# Substitutions in an antibody Fv against a Dyella antitoxin protein

The target is the antitoxin Xre/MbcA/ParS-like toxin-binding domain-containing protein from Dyella.

Target sequence: MSNSLLLRILALAERIEPDREAIWEWFFRTPISPYGRTAYELGQDGEGDAVIAFLERAIEASNTSHLDVIPAQAGIL

Starting Fv, numbered sequentially along each chain: VH: QITLKESGPTLVKPTQTLTLTCTVSGFSLASSMEHWIRQPPGKALEWLGVIYDEDYSSYNAAFMSRLTITKDNSKNQVVLTMNNMDPVDTATYYCARLEVSDYGLDYWGQGTLVTVSS VL: DIQMTQSPSSLSASVGDRVTITCKASQDIYDYLAWYQQKPGKAPKLLIYDASSRFTGVPDRFSGSGYGTDFTFTISSLQPEDIATYFCQQNDDWPLTFGQGTKLEIK

The predicted pose of the binder on its target:
């Protein structure tokens, strides 16, 4: 996984979750539901675009619902 | 105030193991990435590796056989260990933080001189 | 590895001059490029990130431009305190790599 891809994923996650430690915990340790793997694992396997698409959908859902959702804990992910 | 400070300066003999400790203040290691970079006298900077998390790191392939980076979030410390030191490894060693929003190494330690000599 | 080639390797200029330094990447790094200032015996300081964005507190006489493989760093009016070595760094892919530097001196 490239440095720039890593940073893009983390920067997108910050738009949904203001707690940086929660973002780090999600990125390294929380499996993403449809994939069963973490964002880190997906990025390392060349599937970083799937993580970006996942986050972009979550950002869009957050903008249209007024629900304050955490991507990993709110069930959107 | 954000600071990073490397231990040392250090003198080691060829074949010995180098251990450097970077102590940080003003930010959380649990949500940041720390890099080790070195600069041989009069030469370009050379990236050694990064630690993302207590369990995950990436190393420059040229050094990965003898390089380990660890971090202890509770102690605010990042530790570089480099085995089998050689006189060509003589350099100033820096720890630095990468800021995600700036995509750059925004805060550096003052650097520490490591001399490898008989 | 992505090679970063700077030009020139050294430069002599007068206070008030416009100074231009170039950096070329061996492959497309988009805008993932930073510029640093390093004074003798000191750690590097971040000046420019994302090719053209000034880091916090950096004077506006420092600027950067470029995309892809060709990048330019400019000091619009050289000040005495700007005497340093300047270098670029690509932030796209591992290992992170630096230009060899441009030593800037006063005439």
């Amino acid at each position: 996984m490239s440095n720039s891809l890593l940073l893009r994923i983390l920067a997108l996650a910050e738009r949904i979750e203001p707690d940086r430690e929660a973002i780090w915990e999600w990125f390294f340790r929380t499996p993403i539901s449809p994939y069963g793997r973490t964002a880190y694992e997906l990025g390392q396997d060349g599937e970083g675009d799937a993580v970006i698409a996942f986050l972009e959908r979550a950002i869009e859902a957050s903008n249209t619902s007024h629900l304050d959702v955490i991507p990993a804990q709110a069930g959107i992910l | 105030q954000i600071t990073l400070k490397e231990s040392g300066p250090t003198l080691v003999k060829p074949t010995q193991t180098l251990t450097l400790t970077c102590t940080v203040s003003g930010f959380s290691l649990a949500s940041s990435m720390e890099h080790w970079i070195r600069q041989p006298p009069g030469k370009a900077l050379e990236w050694l590796g990064v630690i993302y998390d207590e369990d995950y790191s990436s190393y420059n392939a040229a050094f990965m056989s003898r390089l380990t980076i660890t971090k202890d979030n509770s102690k605010n410390q990042v530790v570089l260990t480099m085995n089998n030191m050689d006189p060509v490894d003589t350099a100033t060693y820096y720890c630095a933080r990468l800021e995600v929003s700036d995509y750059g190494l925004d805060y550096w330690g003052q650097g520490t001189l490591v001399t490898v000599s008989s | 590895d992505i090679q970063m080639t700077q030009s020139p390797s050294s430069l002599s200029a007068s206070v008030g001059d416009r100074v231009t330094i170039t950096c070329k990447a061996s492959q497309d790094i988009y805008d993932y490029l930073a510029w640093y200032q390093q004074k003798p015996g000191k750690a590097p300081k971040l000046l420019i990130y994302d090719a053209s964005s000034r880091f916090t507190g950096v004077p506006d006489r420092f600027s950067g431009s470029g995309y892809g493989t060709d990048f330019t760093f400019t000091i619009s009016s050289l000040q005495p305190e700007d005497i340093a070595t300047y270098f670029c760094q690509q932030n796209d892919d591992w290992p992170l790599t630096f230009g060899q530097g441009t030593k800037l001196e006063i005439k």

The structures and binding effects described here are computed predictions, not measurements.

## Trial 1: light-chain N91R

Light-chain Asn91, in CDR-L3, hydrogen-bonds through its backbone to target Asn3. With arginine in its place, predicted affinity declines from that of the starting design, which remains the current lead. The variant cannot be placed reliably on the target, so its contacts are unknown. A long, charged side chain may fit poorly here.

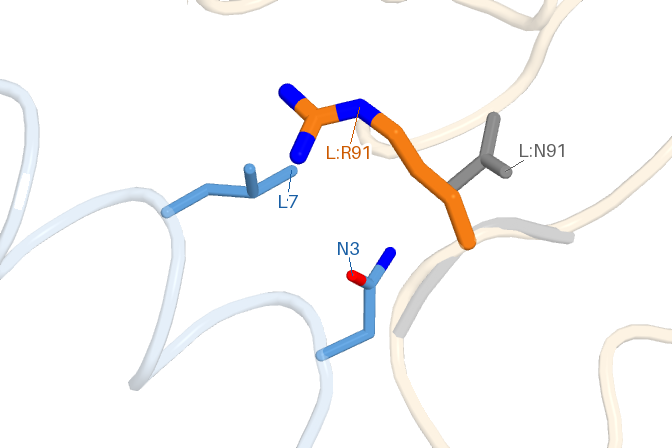
Light-chain N91R near target Asn3 and Leu7, with the old side chain gray, the new one orange and target residues blue. Each close-up shows one of several predicted models, with close polar atoms joined by dashes; the text goes by what most predictions agree on, which may be fewer bonds.

## Trial 2: heavy-chain S31I + Y56F + G104R + light-chain D92Y

Heavy-chain Ser31 rests against target Arg20, Glu21 and Trp24, heavy-chain Tyr56 meets target Phe28 and Tyr40, and heavy-chain Gly104 has no stable partner. Light-chain Asp92 hydrogen-bonds to target Asn3 and Ser4.

When isoleucine, phenylalanine, arginine and tyrosine respectively replace them, predicted binding is greatly weakened. No dependable binding geometry emerges, and the loss cannot be assigned to any one substitution.

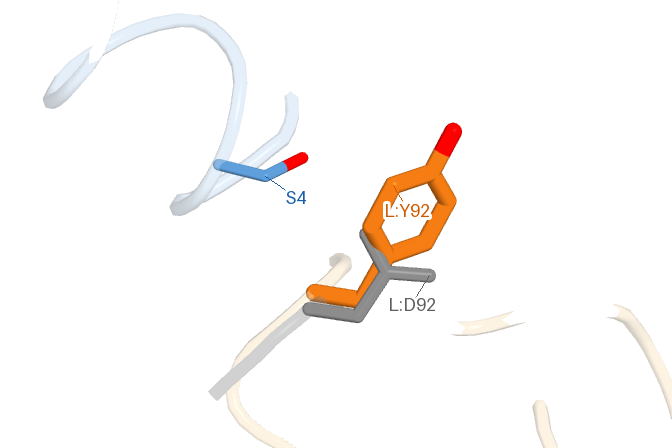
Light-chain D92Y beside target Ser4.

## Trial 3: heavy-chain Y56W

Heavy-chain Tyr56, in CDR-H2, lies against the rings of target Phe28 and Tyr40. The tryptophan variant's engagement with the target is predicted to fade. Its placement is uncertain, but the larger indole ring may be too bulky for a site that accommodates tyrosine.

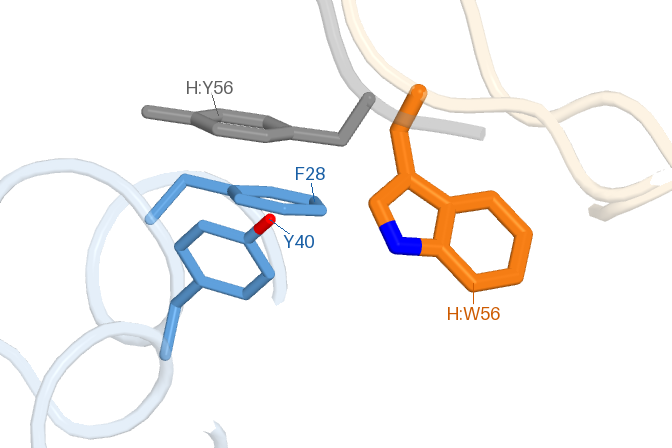
Heavy-chain Y56W with target Phe28 and Tyr40.

## Trial 4: heavy-chain S28R

Heavy-chain Ser28, in CDR-H1, hydrogen-bonds to target Glu21. The takeaway for arginine here is that predicted binding holds about steady, and the current lead is unchanged.

Arg28 forms a salt bridge with target Glu21. Heavy-chain Tyr52 gains contact with target Trp24, while heavy-chain Ser31 loses its packing against target Glu21 and Trp24. These gains and losses may cancel.

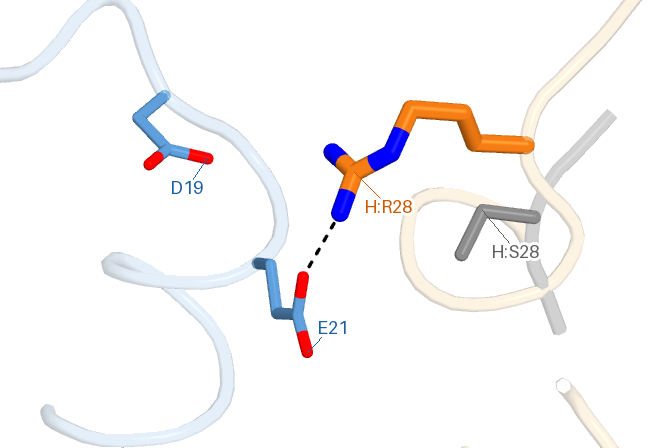
Heavy-chain S28R with target Asp19 and Glu21.

## Trial 5: heavy-chain Y103G

Heavy-chain Tyr103, in CDR-H3, leans on Leu7 in a target helix. The expected effect of trimming it to glycine is that binding gets stronger, and the variant becomes the current lead.

Gly103 makes no persistent target contact, so the contacts do not explain the gain. Removing the ring may relieve crowding or let the loop settle more comfortably.

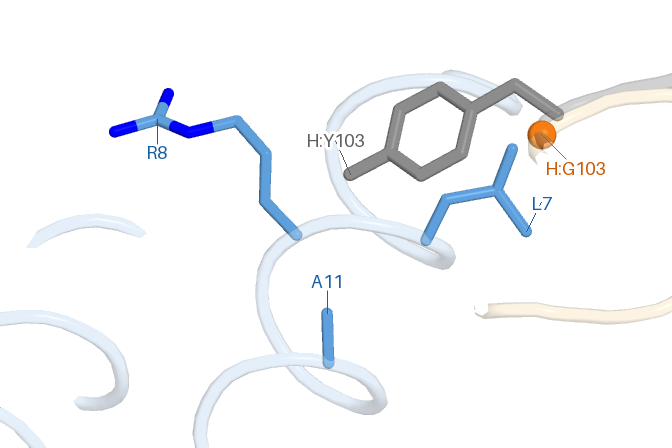
Heavy-chain Y103G with target Leu7, Arg8 and Ala11.

## Trial 6: light-chain D92R

Light-chain Asp92 hydrogen-bonds to target Asn3 and Ser4 through its backbone, and to Ser4 through its side chain. With arginine substituted, predicted affinity falls below that of the current lead.

Arg92 keeps the backbone bonds but loses the side-chain bond, and a backbone hydrogen bond from heavy-chain Tyr52 to target Trp24 also disappears. A short carboxylate probably suits the serine better, since it can accept a hydrogen bond and arginine's side chain can only donate.

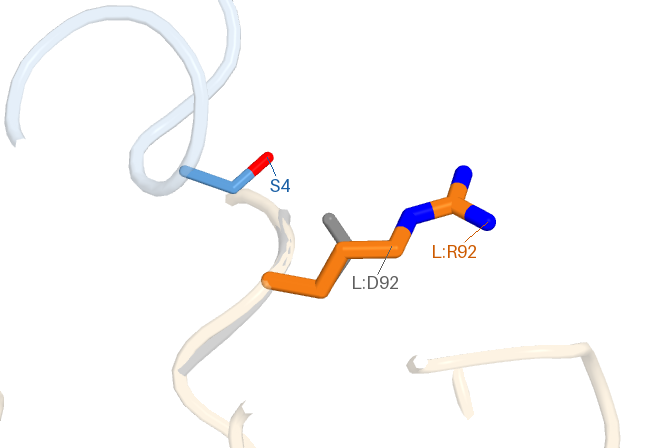
Light-chain D92R beside target Ser4.

## Trial 7: heavy-chain E99F

Heavy-chain Glu99, in CDR-H3, forms a salt bridge with target Arg20 but also sits near the like charge of target Glu14. When phenylalanine is introduced here, modelled binding is weakened. Phe99 lies against Arg20 without pairing with its charge. Losing the bridge apparently costs more than removing the repulsion saves.

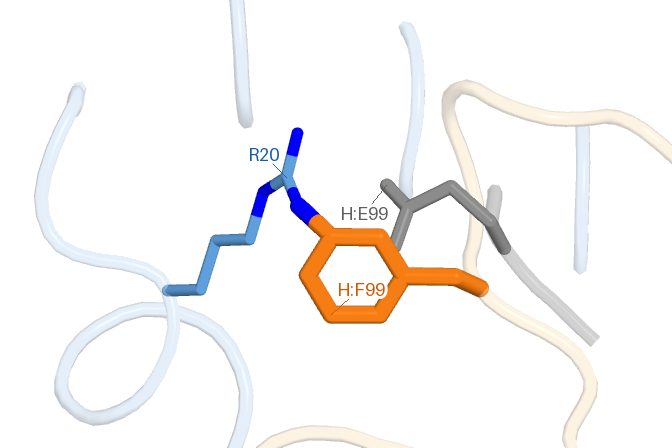
Heavy-chain E99F beside target Arg20.

## Trial 8: heavy-chain S32R + Y56L + light-chain Y32V + D92Y

Heavy-chain Ser32 grazes target Trp24, and heavy-chain Tyr56 contacts target Phe28 and Tyr40. Light-chain Tyr32 rests on target Ser4 and Arg8, while light-chain Asp92 bonds to target Asn3 and Ser4.

With arginine, leucine, valine and tyrosine in these respective positions, engagement is predicted to fade sharply. The modelled complex is too uncertain to supply contacts. Lost aromatic packing may contribute, but the individual effects cannot be separated.

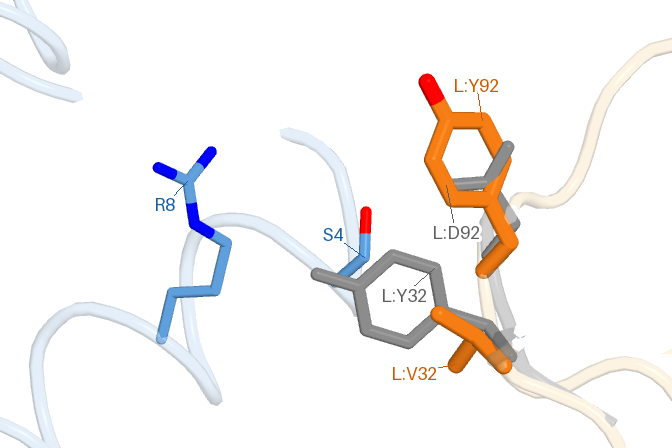
Light-chain D92Y + Y32V with target Ser4 and Arg8, the variant overlaid on the earlier design's pose.

## Trial 9: heavy-chain E99L

Heavy-chain Glu99, paired with target Arg20 and close to target Glu14, now becomes leucine. The takeaway is that computed binding deteriorates. Like phenylalanine, Leu99 touches Arg20 but forms no salt bridge. Aromatic and aliphatic replacements fare alike, which suggests that the negative charge is what matters.

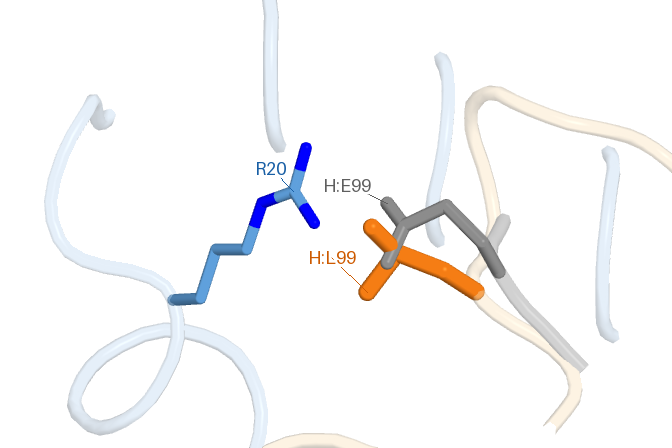
Heavy-chain E99L beside target Arg20.

## Trial 10: heavy-chain A30G + S31P + D102Y + light-chain W94L

Heavy-chain Ala30 touches target Glu21, heavy-chain Ser31 meets target Arg20, Glu21 and Trp24, and heavy-chain Asp102 has no lasting target contact. Light-chain Trp94 hydrogen-bonds to the backbone of target Met1 and lies against target Ser2 and Asn3. The expected effect of the combined substitutions is stronger binding, and all four enter the current lead.

Gly30 and Pro31 both make backbone hydrogen bonds to target Trp24, and Pro31 still contacts target Arg20 and Glu21. Tyr102 finds no steady partner, and Leu94 keeps only the contact with target Asn3. Elsewhere, heavy-chain Met33 reaches target Leu10, while heavy-chain Ser28 loses its bond to target Glu21. The glycine and proline may reshape CDR-H1 favorably, although no variant isolates their contribution.

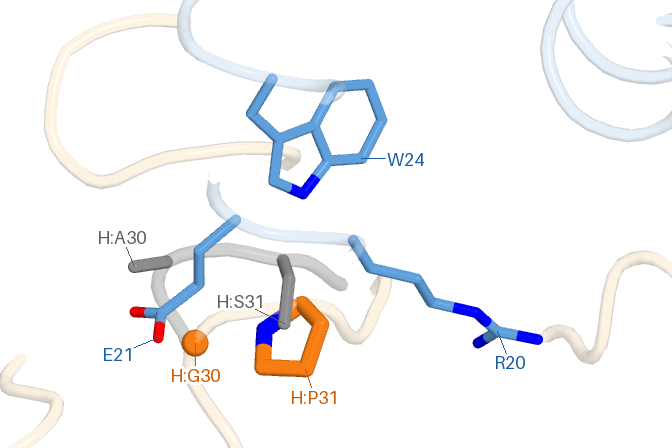
Heavy-chain A30G + S31P with target Arg20, Glu21 and Trp24.

## Trial 11: heavy-chain P31L

Heavy-chain Pro31 sits against target Arg20 and Glu21, with its backbone bonded to target Trp24. With leucine here, predicted affinity declines from that of the current lead.

Leu31 reaches target Leu10, Glu14, Arg20, Ile23 and Trp24, but gives up the hydrogen bond and the Glu21 contact. The loop shape that proline supports may be worth more than this broader packing.

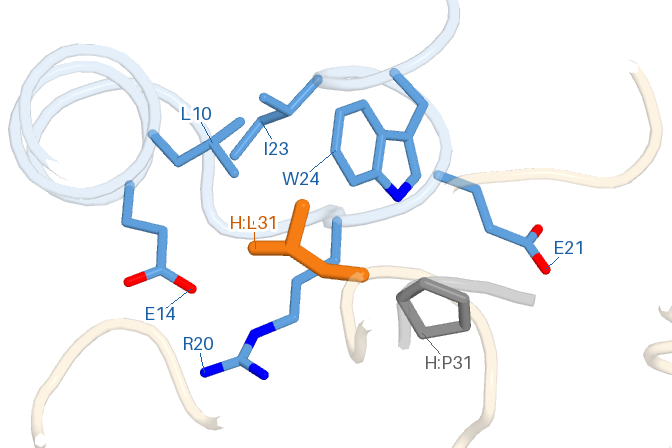
Heavy-chain P31L with target Leu10, Glu14, Arg20, Glu21, Ile23 and Trp24.

## Trial 12: heavy-chain Y52N

Heavy-chain Tyr52, in CDR-H2, nestles against target Leu6, Trp24 and Phe28. When asparagine takes its place, predicted binding is severely weakened. No trustworthy arrangement of the complex results. A small polar amide probably cannot cover this hydrophobic patch as a ring does.

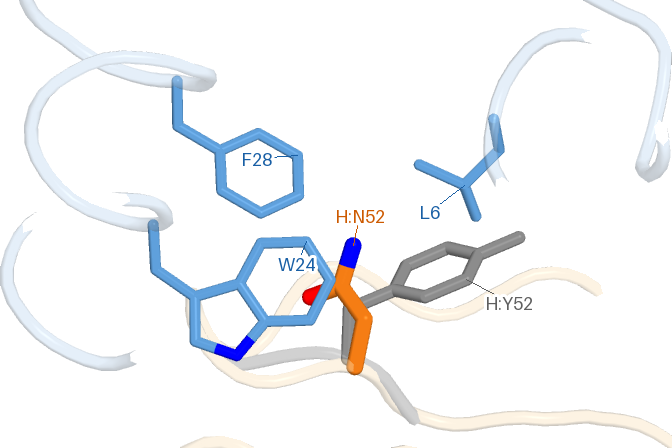
Heavy-chain Y52N with target Leu6, Trp24 and Phe28, the variant overlaid on the earlier design's pose.

## Trial 13: heavy-chain D53S

Heavy-chain Asp53 contacts target Phe28 and forms a salt bridge with target Arg29, close to the like charge of target Glu25. The serine variant's engagement is predicted to fade markedly.

Ser53 loses the bridge and only brushes Phe28. Heavy-chain Pro31 also parts from target Glu21, and heavy-chain Tyr56 from target Tyr40. These wider losses suggest that the aspartate helps position both CDR-H1 and CDR-H2 on the target.

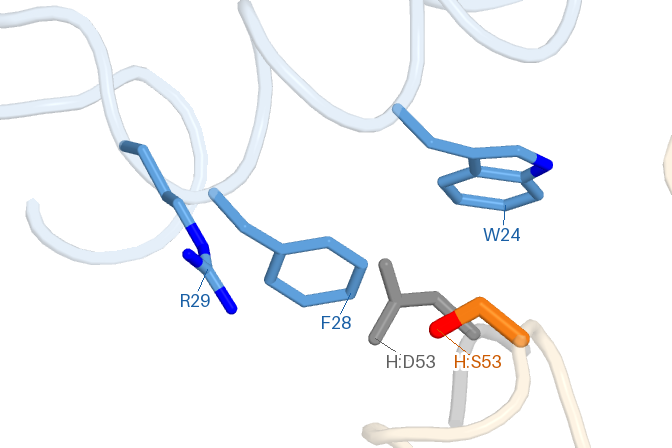
Heavy-chain D53S with target Trp24, Phe28 and Arg29.

## Trial 14: heavy-chain Y52T

Threonine replaces heavy-chain Tyr52, whose partners are target Leu6, Trp24 and Phe28. The takeaway is that computed binding deteriorates greatly. The variant's position on the target is unresolved, but threonine, like asparagine, is probably too small to span the patch, even with its methyl group.

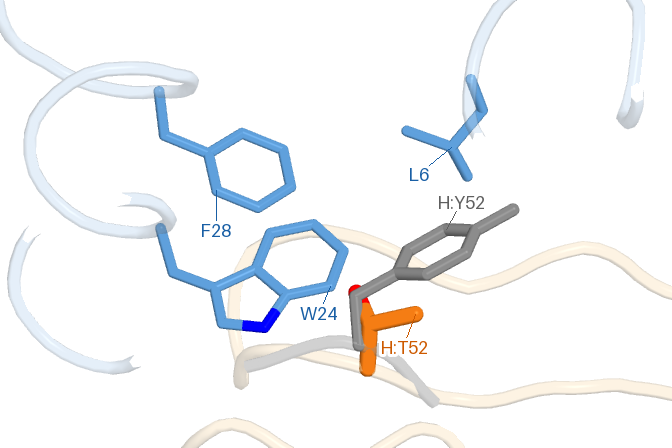
Heavy-chain Y52T with target Leu6, Trp24 and Phe28, the variant overlaid on the earlier design's pose.

## Trial 15: heavy-chain D55E

Heavy-chain Asp55, in CDR-H2, forms a salt bridge with target Arg29. The expected effect of lengthening it to glutamate is that binding gets stronger, and the variant becomes the current lead.

Glu55 makes the same bridge, so the contacts alone do not account for the gain. The extra methylene may let the carboxylate approach Arg29 with less strain.

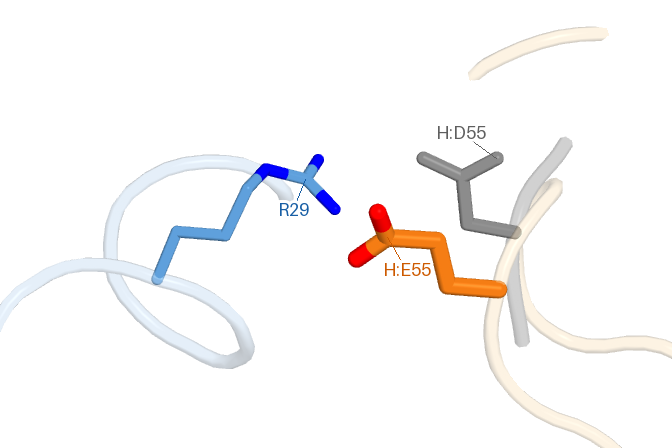
Heavy-chain D55E beside target Arg29.

## The resulting design

The best design carries heavy-chain A30G + S31P + D55E + D102Y + Y103G and light-chain W94L. Its predicted binding is far better than that of the starting Fv, and its interface is modelled with confidence.

Final sequence: VH: QITLKESGPTLVKPTQTLTLTCTVSGFSLGPSMEHWIRQPPGKALEWLGVIYDEEYSSYNAAFMSRLTITKDNSKNQVVLTMNNMDPVDTATYYCARLEVSYGGLDYWGQGTLVTVSS VL: DIQMTQSPSSLSASVGDRVTITCKASQDIYDYLAWYQQKPGKAPKLLIYDASSRFTGVPDRFSGSGYGTDFTFTISSLQPEDIATYFCQQNDDLPLTFGQGTKLEIK

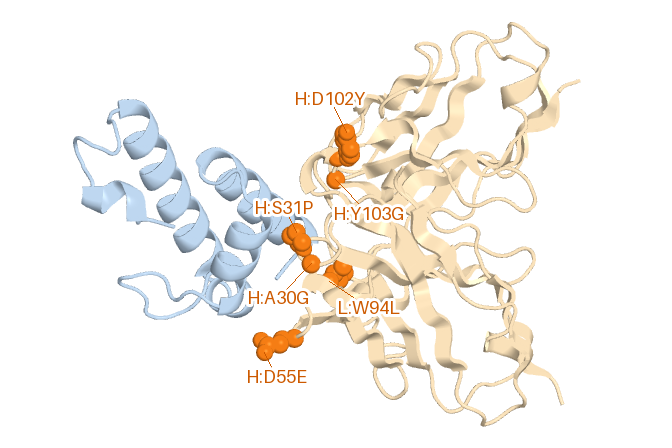
The whole final complex, with the target pale blue, the binder pale orange and side chains that differ from the start as orange spheres.

## What this target wants from a binder

The predictions favor aromatic packing flanked by acidic side chains. Heavy-chain Tyr52 covers target Leu6 and Phe28 beside Trp24, and heavy-chain Tyr56 meets target Phe28 and Tyr40. Heavy-chain Asp53 and Glu55 pair with target Arg29, with glutamate preferred to aspartate at 55, and heavy-chain Glu99 pairs with target Arg20.

Near the target's N-terminus, the predictions favor keeping the short, polar light-chain Asn91 and Asp92, which hydrogen-bond there. Heavy-chain Met33, Leu98 and Val100 supply nonpolar contacts along target Leu6, Leu7, Leu10 and Ala11, although these binder positions are untested. In the heavy-chain loops, proline is preferred to leucine at 31, and glycine to tyrosine at 103.

The predictions disfavor small polar residues at heavy-chain 52, tryptophan at heavy-chain 56 and arginine at light-chain 91 or 92. They also argue against removing the acids at heavy-chain 53 and 99, even though each lies near a target glutamate.